The target is a DUF6968 domain-containing protein from Sphingomonas, possibly a single domain of it: MADEVLENPIAMRDLYLDNECKATIAIGAPFPVDEANEEFWCHYQIVGFGKGRIKKGIGIDALQALCIALYNASNDLYFSDEYREGKLKWEGGITIADLGLPVSDGMLENVREIRSQIEASRHRGSNS

The starting binder is a nanobody of 121 residues: QVQLVESGGGLVQAGGSLRLSCAASGFTFDNLDFWWYRQAPGKEREWVAAIYVLYGITWYADSVKGRFTISRDNAKNTVYLQMNSLKPEDTAVYYCNVFEQSYYDDYESYWGQGTQVTVSA

Residues are numbered sequentially along each chain, without an antibody numbering scheme. All structures and binding effects described here are computed, with none measured.

The site combines a helical face of the target, including Gln64, Ile68, Tyr71 and Asn72, with a strand running through Lys55 and Ile58 and a loop carrying Phe49 and Arg53. The nanobody's CDR2 lies mainly against the helical face, while CDR3 reaches the strand and loop. Every mutation is in the nanobody, and each variant is built on and compared with the working design, the best so far.

What happens with isoleucine in place of Leu54 and lysine in place of Glu108? Leu54, in CDR2, rests on the target's Met107 and hydrogen-bonds through its backbone to Ser104, while Glu108, in CDR3, has no lasting contact. Predicted binding is reduced. No reliable complex emerges, so neither the new branching nor the charge reversal can be singled out.

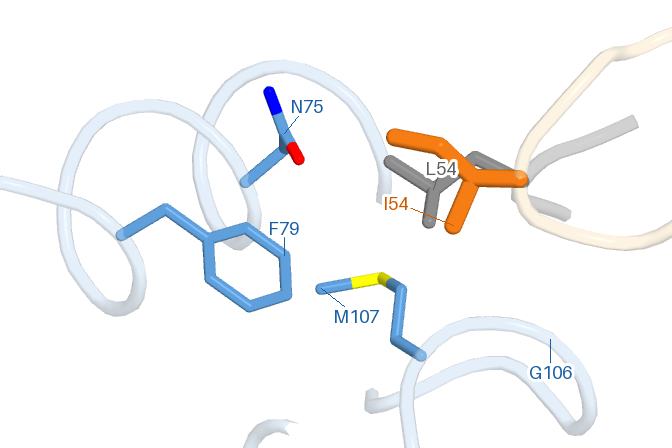
Isoleucine in place of Leu54, overlaid on the earlier pose near the target's Asn75, Phe79 and Met107, with the old side chain gray, the new one orange and target residues blue. These views use one predicted model apiece and draw its polar contacts as dashes; the description keeps to bonds found in a majority of the models.

How about phenylalanine for Leu54, isoleucine for Tyr55 and leucine for Phe99? Beside Leu54, Tyr55 nestles among the target's Ile68, Tyr71, Asn72, Ser104 and Met107, hydrogen-bonding to Tyr71 and Asn72. Phe99, in CDR3, covers the target's Ile58. The set is predicted to diminish binding. Its placement is uncertain, but isoleucine plausibly cannot replace tyrosine's ring and hydroxyl.

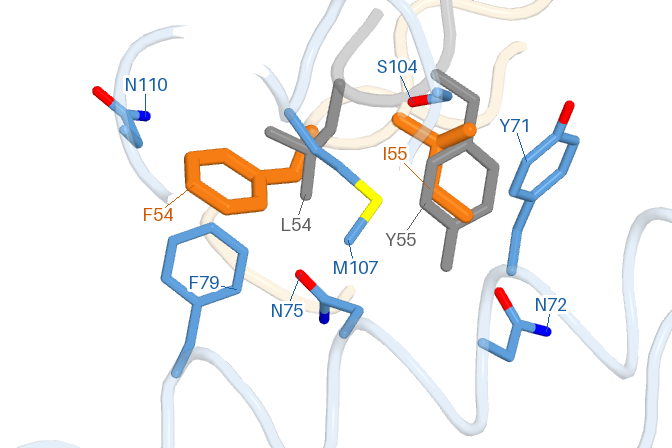
Isoleucine for Tyr55 and phenylalanine for Leu54, near the target's Tyr71, Asn72 and Met107.

Would arginine suit the place of Tyr55, along with tyrosine for Ile57 and phenylalanine for Tyr107? Ile57 only grazes the target's Gln64, Ile68 and Tyr71, and Tyr107 brushes its Lys55 and Lys56. Predicted binding is reduced, and no dependable arrangement is found. A flexible, charged arginine may fit poorly where the ring of Tyr55 lay.

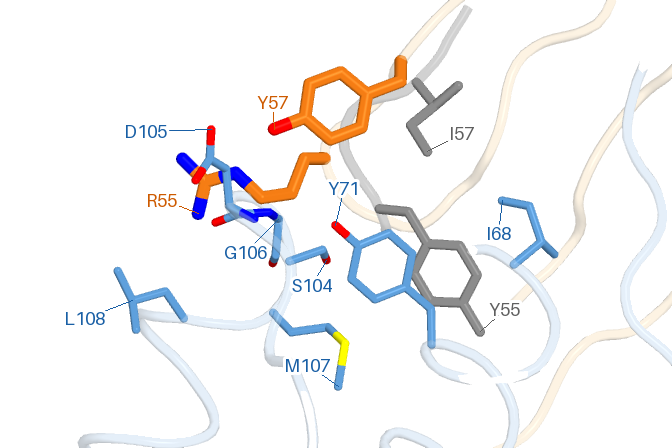
Arginine for Tyr55 and tyrosine for Ile57, overlaid on the earlier pose by the target's Ile68, Tyr71 and Met107.

What if glutamine replaces Asp33, isoleucine replaces Leu54 and aspartate replaces Phe99? Asp33, in CDR1, has no stable partner, whereas the other two lie on the target's Met107 and Ile58, respectively. These mutations are predicted to diminish binding. The complex is unresolved, though a carboxylate would be an awkward neighbor for the hydrophobic Ile58.

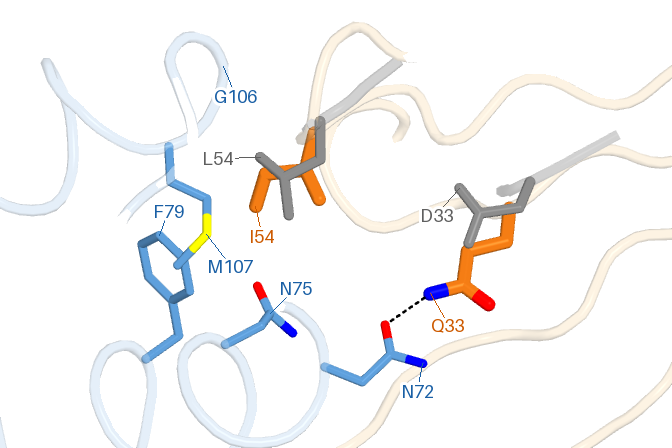
Isoleucine for Leu54 and glutamine for Asp33, with the target's Asn72, Asn75 and Met107.

What comes of glutamate in place of Trp59, leucine in place of Ser102 and tyrosine in place of Asp106? Trp59 leans on the target's Ile60 and Gln64, the backbone of Ser102 bonds to its Lys55, and Asp106 pairs with its Arg53. Predicted binding is reduced. There is no trustworthy model to inspect, but giving up both a broad ring and a salt bridge could explain it.

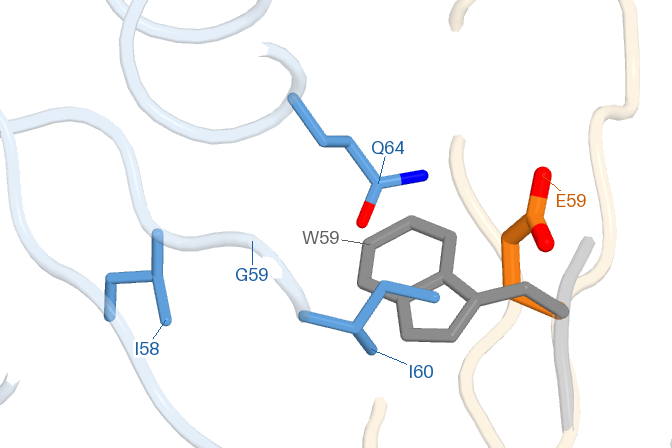
Glutamate for Trp59, overlaid on the earlier pose beside the target's Ile58, Ile60 and Gln64.

How does the nanobody fare with leucine for Asp33, arginine for Tyr103 and aspartate for Tyr104? Asp33 lacks a partner, Tyr103 lies against the target's Phe49, Asp76 and Ser80, and Tyr104 hydrogen-bonds to its Glu82. Predicted binding is greatly improved, and this becomes the working design.

Leu33 now meets the target's Ile58, which the nanobody's Trp35 releases. Arg103 stays on the target's Phe49, forms a salt bridge with Glu82 and bonds through its backbone to Lys55. Asp104 rests on the target's Lys51 and bonds to its backbone. Elsewhere, Asn31, Leu54 and Gln101 gain contacts with the target's Asn72, Asn75 and Tyr44, respectively. Better matching of charge and hydrophobic surface probably helps, though the credit cannot be divided.

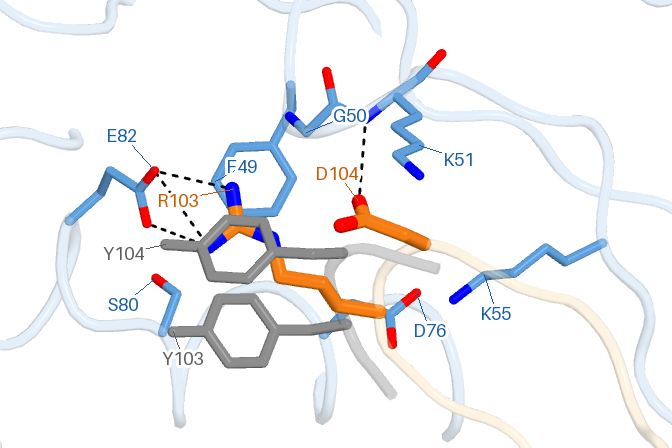
Arginine for Tyr103 and aspartate for Tyr104, among the target's Phe49, Lys51, Lys55 and Glu82.

From this new base, what do tyrosine for Asn31 and serine for Gln101 do? Both original amides hydrogen-bond to the target's Asn72, and Gln101 also bonds to its Tyr44 and Lys56 backbone while lying along Lys55. The pair is predicted to diminish binding sharply. Tyr31 finds new bonds to the target's Asn75 and Asp76, but Ser101 scarcely reaches Lys55. Serine seems too short to link strand and helix.

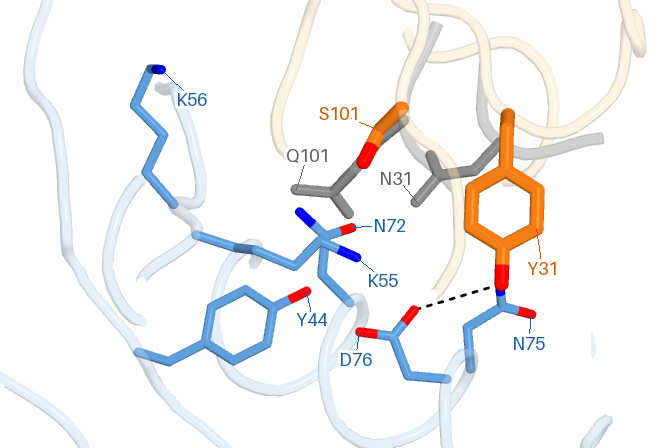
Tyrosine for Asn31 and serine for Gln101, near the target's Tyr44, Lys55, Asn72 and Asp76.

What about threonine for Trp59, valine for Gln101 and aspartate for Ser102? These positions hold, in turn, the target's Ile60 and Gln64, the polar group of residues around Tyr44 and Asn72, and Lys55. Predicted binding is much reduced. Thr59 still touches the target's Ile60 and bonds to Gln64, and Asp102 keeps the backbone bond. Val101, which has no polar tip, merely skims the target's Asn72, making it the likeliest cause.

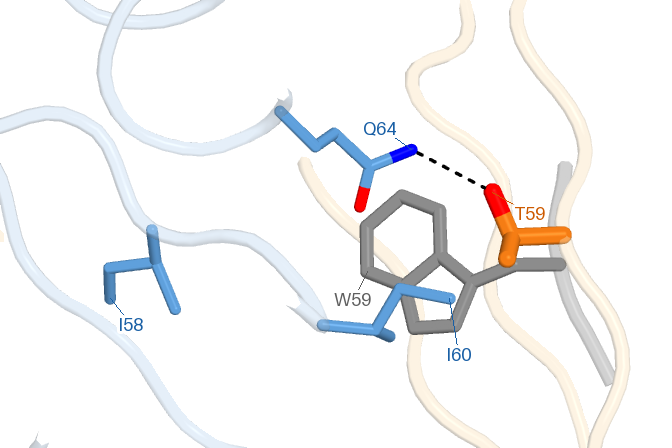
Threonine for Trp59, next to the target's Ile58, Ile60 and Gln64.

Where does glycine in place of Arg103 lead, with tyrosine in place of Asp104? Arg103 engages the target's Phe49, Lys55 and Glu82, and Asp104 its Lys51. Predicted binding is reduced by a wide margin. Both replacements make only glancing contact, and the nanobody's Gln101 loses the target's Tyr44 and Lys55. The charged pair may therefore position the neighboring stretch of CDR3 too.

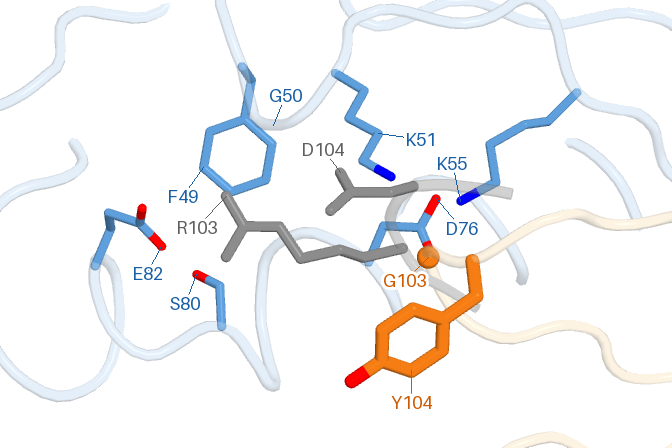
Glycine for Arg103 and tyrosine for Asp104, with the target's Phe49, Lys51 and Glu82.

What follows from tyrosine for Gln101 and glutamate for Asp105? Gln101 spans the target's Tyr44, Lys55, Lys56 and Asn72, while Asp105 forms a salt bridge with its Arg53. This variant is predicted to diminish binding greatly. Tyr101 bonds to the target's Asn72 and Asp76, and Glu105 reaches both Lys51 and Arg53. Yet glutamine's strand contacts vanish, as do hydrogen bonds from the nanobody's Asn31 and Asp104, suggesting that the new links disturb a better network.

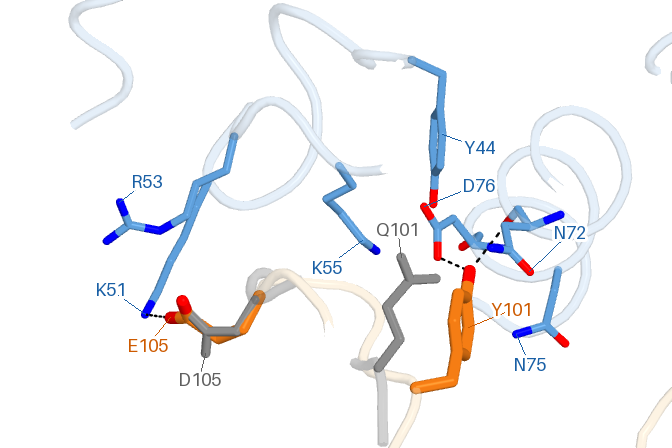
Tyrosine for Gln101 and glutamate for Asp105, near the target's Lys51, Arg53, Asn72 and Asp76.

What is the effect of isoleucine for Leu33, tyrosine for Leu54 and histidine for Tyr107? Leu33 touches the target's Ile58, and Leu54 its Asn75 and Met107. Tyr107 now lies across the target's Lys56 and Ile58 and bonds to Asn72. Predicted binding is strongly reduced. Tyr54 adds contact with the target's Phe79, but Ile33 and His107 both leave Ile58. Although the nanobody's Trp35 returns there, Asn31 and Gln101 lose hydrogen bonds, so the center of the interface appears to loosen.

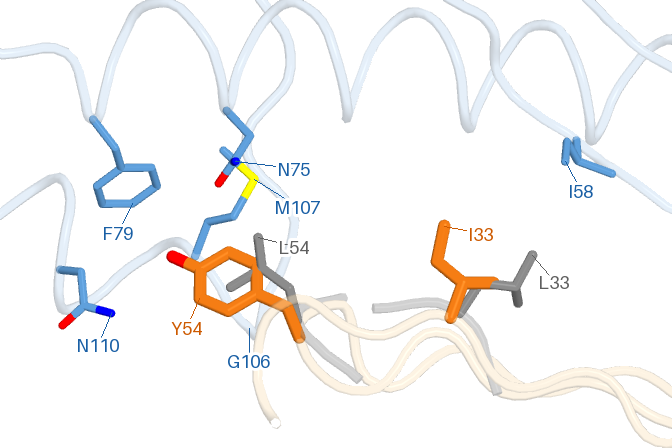
Tyrosine for Leu54 and isoleucine for Leu33, with the target's Ile58, Asn75, Phe79 and Met107.

What results from tyrosine in place of Phe29 and lysine in place of Phe99? Phe29, in CDR1, makes no lasting contact, and Phe99 sits on the target's Ile58. The pair is predicted to boost binding and is carried forward in the working design. Tyr29 remains off the target, and Lys99 still touches Ile58, presumably with its hydrocarbon stem. The nanobody's Leu54 slips off the target's Met107, and the contacts do not explain the gain.

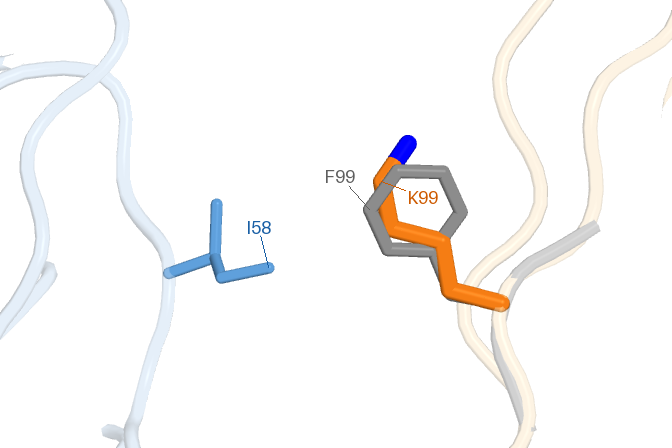
Lysine for Phe99, beside the target's Ile58.

How do serine for Asp105, glutamine for Asp106 and phenylalanine for Tyr107 play out? Asp105 pairs with the target's Arg53, Asp106 now pairs with its Lys56 and touches Lys55, and Tyr107 bonds to its Asn72. Predicted binding is heavily reduced. Ser105 and Gln106 find no steady partners, while Phe107 keeps its packing but lacks the hydroxyl for the bond. This basic part of the target probably needs acidic partners.

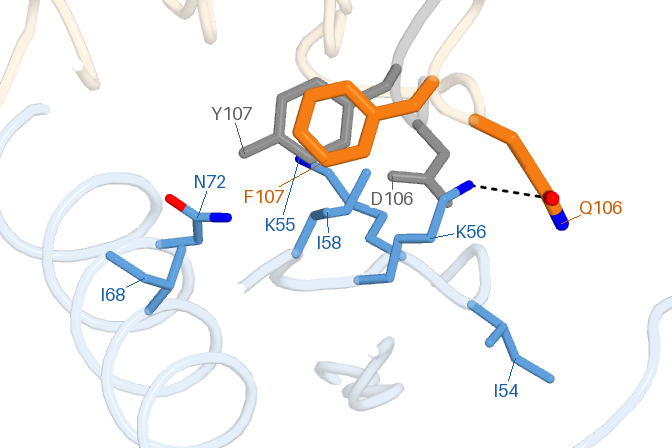
Phenylalanine for Tyr107 and glutamine for Asp106, near the target's Lys55, Lys56, Ile58 and Asn72.

And threonine in place of Tyr55, with isoleucine in place of Arg103? Tyr55 lies between the target's Tyr71, Asn72, Ser104 and Met107, and Arg103 joins its Phe49 and Glu82. Together they are predicted to diminish binding severely. No credible complex forms, perhaps because short, branched side chains cannot reach into either patch.

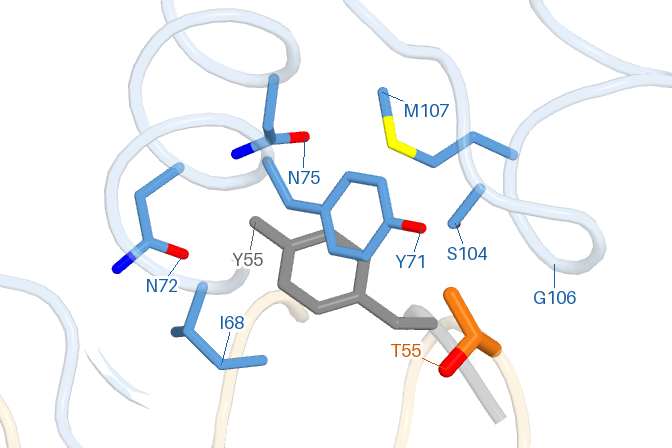
Threonine for Tyr55, overlaid on the earlier pose among the target's Tyr71, Asn72 and Met107.

What happens when isoleucine for Leu54 accompanies tyrosine for Gln101 and glutamate for Asp105? Leu54 touches the target's Asn75, Gln101 links its strand and helix, and Asp105 pairs with its Arg53. Predicted binding is greatly reduced. Ile54 keeps its contact and Glu105 again adds the target's Lys51, but Tyr101 makes only faint contacts, and the nanobody's Leu33 and Tyr52 lose the target's Ile58. The ring seems a poor substitute for glutamine's slender amide.

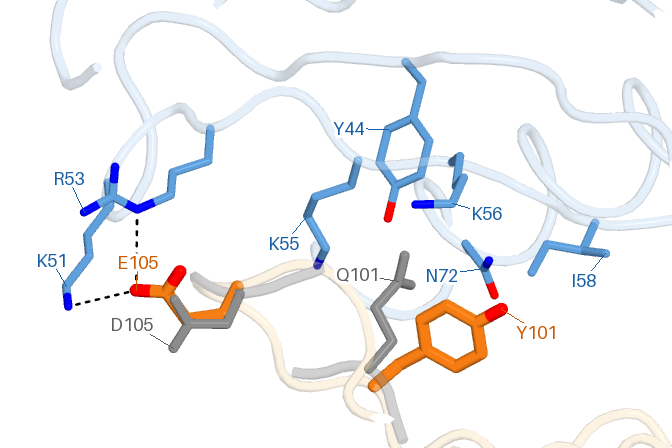
Tyrosine for Gln101 and glutamate for Asp105, with the target's Tyr44, Lys51, Arg53 and Asn72.

What would methionine for Trp35, lysine for Tyr55 and proline for Ser102 bring? Trp35 just brushes the target's Ile58, Tyr55 grips its Tyr71 and Asn72, and Ser102 bonds through its backbone to its Lys55. The combination is predicted to diminish binding markedly, leaving no convincing placement. Losing the tyrosine is one suspect, and proline may also distort the CDR3 backbone.

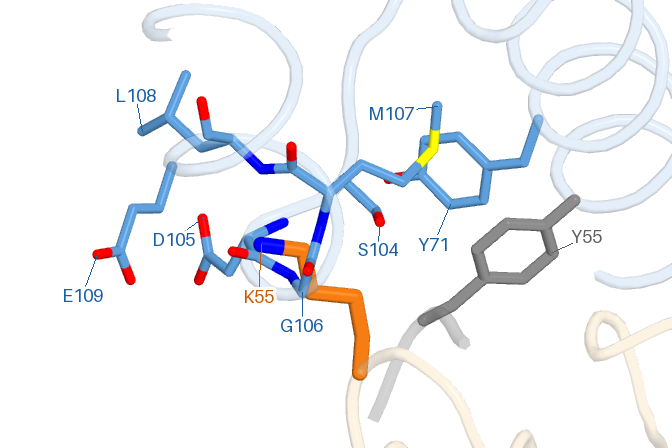
Lysine for Tyr55, overlaid on the earlier pose near the target's Tyr71, Ser104 and Met107.

How does serine do in place of Asn31, with leucine in place of Tyr52? Asn31 bonds to the target's Asn72, while Tyr52, in CDR2, bonds to its Ile58 backbone and rests on Ile68. Predicted binding is much reduced. The pose is uncertain, but leucine has no hydroxyl and serine is shorter than asparagine, so both bonds may be gone.

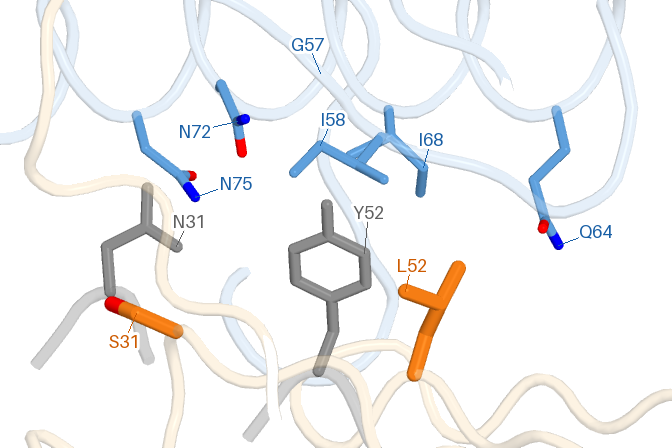
Leucine for Tyr52 and serine for Asn31, with the target's Ile58, Ile68 and Asn72.

What about glutamate for Tyr52, histidine for Lys99 and glutamine for Asp104? Tyr52 connects the target's Ile58 and Ile68, Lys99 lies on its Ile58, and Asp104 holds its Lys51. These mutations are predicted to diminish binding greatly, and no reliable complex results. Putting an acid between two isoleucines while removing one beside a lysine could account for it.

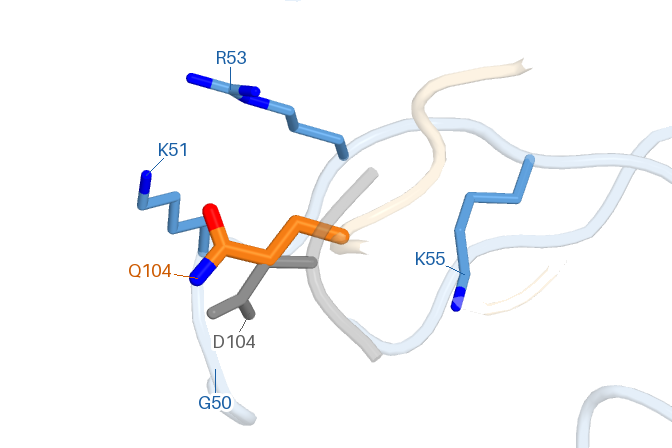
Glutamine for Asp104, overlaid on the earlier pose by the target's Lys51, Arg53 and Lys55.

The best design overall carries Tyr29, Leu33, Lys99, Arg103 and Asp104. Its predicted binding is greatly improved over the start, and its interface is modelled with confidence.

Its sequence is: QVQLVESGGGLVQAGGSLRLSCAASGFTYDNLLFWWYRQAPGKEREWVAAIYVLYGITWYADSVKGRFTISRDNAKNTVYLQMNSLKPEDTAVYYCNVKEQSRDDDYESYWGQGTQVTVSA

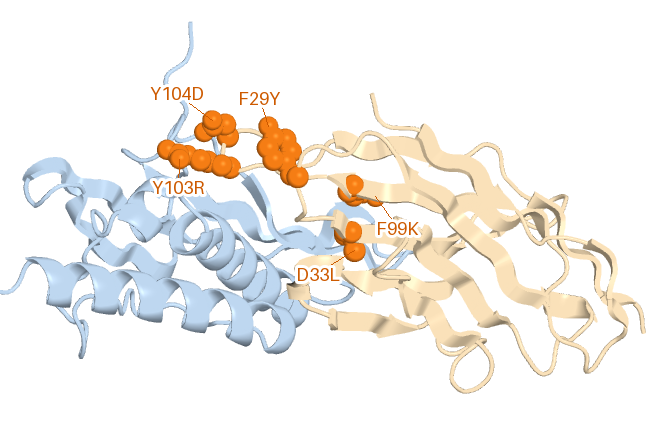
The whole final complex, with the target pale blue, the nanobody pale orange and the side chains that differ from the start as orange spheres.

On the helical face, the predictions favor tyrosines at nanobody positions 52 and 55, combining ring packing with hydrogen bonds. They favor hydrocarbon against the target's Ile58, supplied by Leu33, Tyr107 and the stem of Lys99, and they retain the nanobody's Trp47 and Trp59 against the target's Ile60. Around the target's Asn72 they prefer the polar groups of Asn31, Gln101 and Tyr107, with Gln101 also tying in the strand. Further along CDR3 they favor matched charges: Arg103 facing the target's Glu82, and aspartates at 104, 105 and 106 facing its Lys51, Arg53 and Lys56.

Since mutations always came in groups, these preferences are inferences. The predictions argue against replacing Tyr52, Tyr55 or Gln101, neutralizing the charged run of CDR3, or trading an established hydrogen-bond network for new contacts at its edge.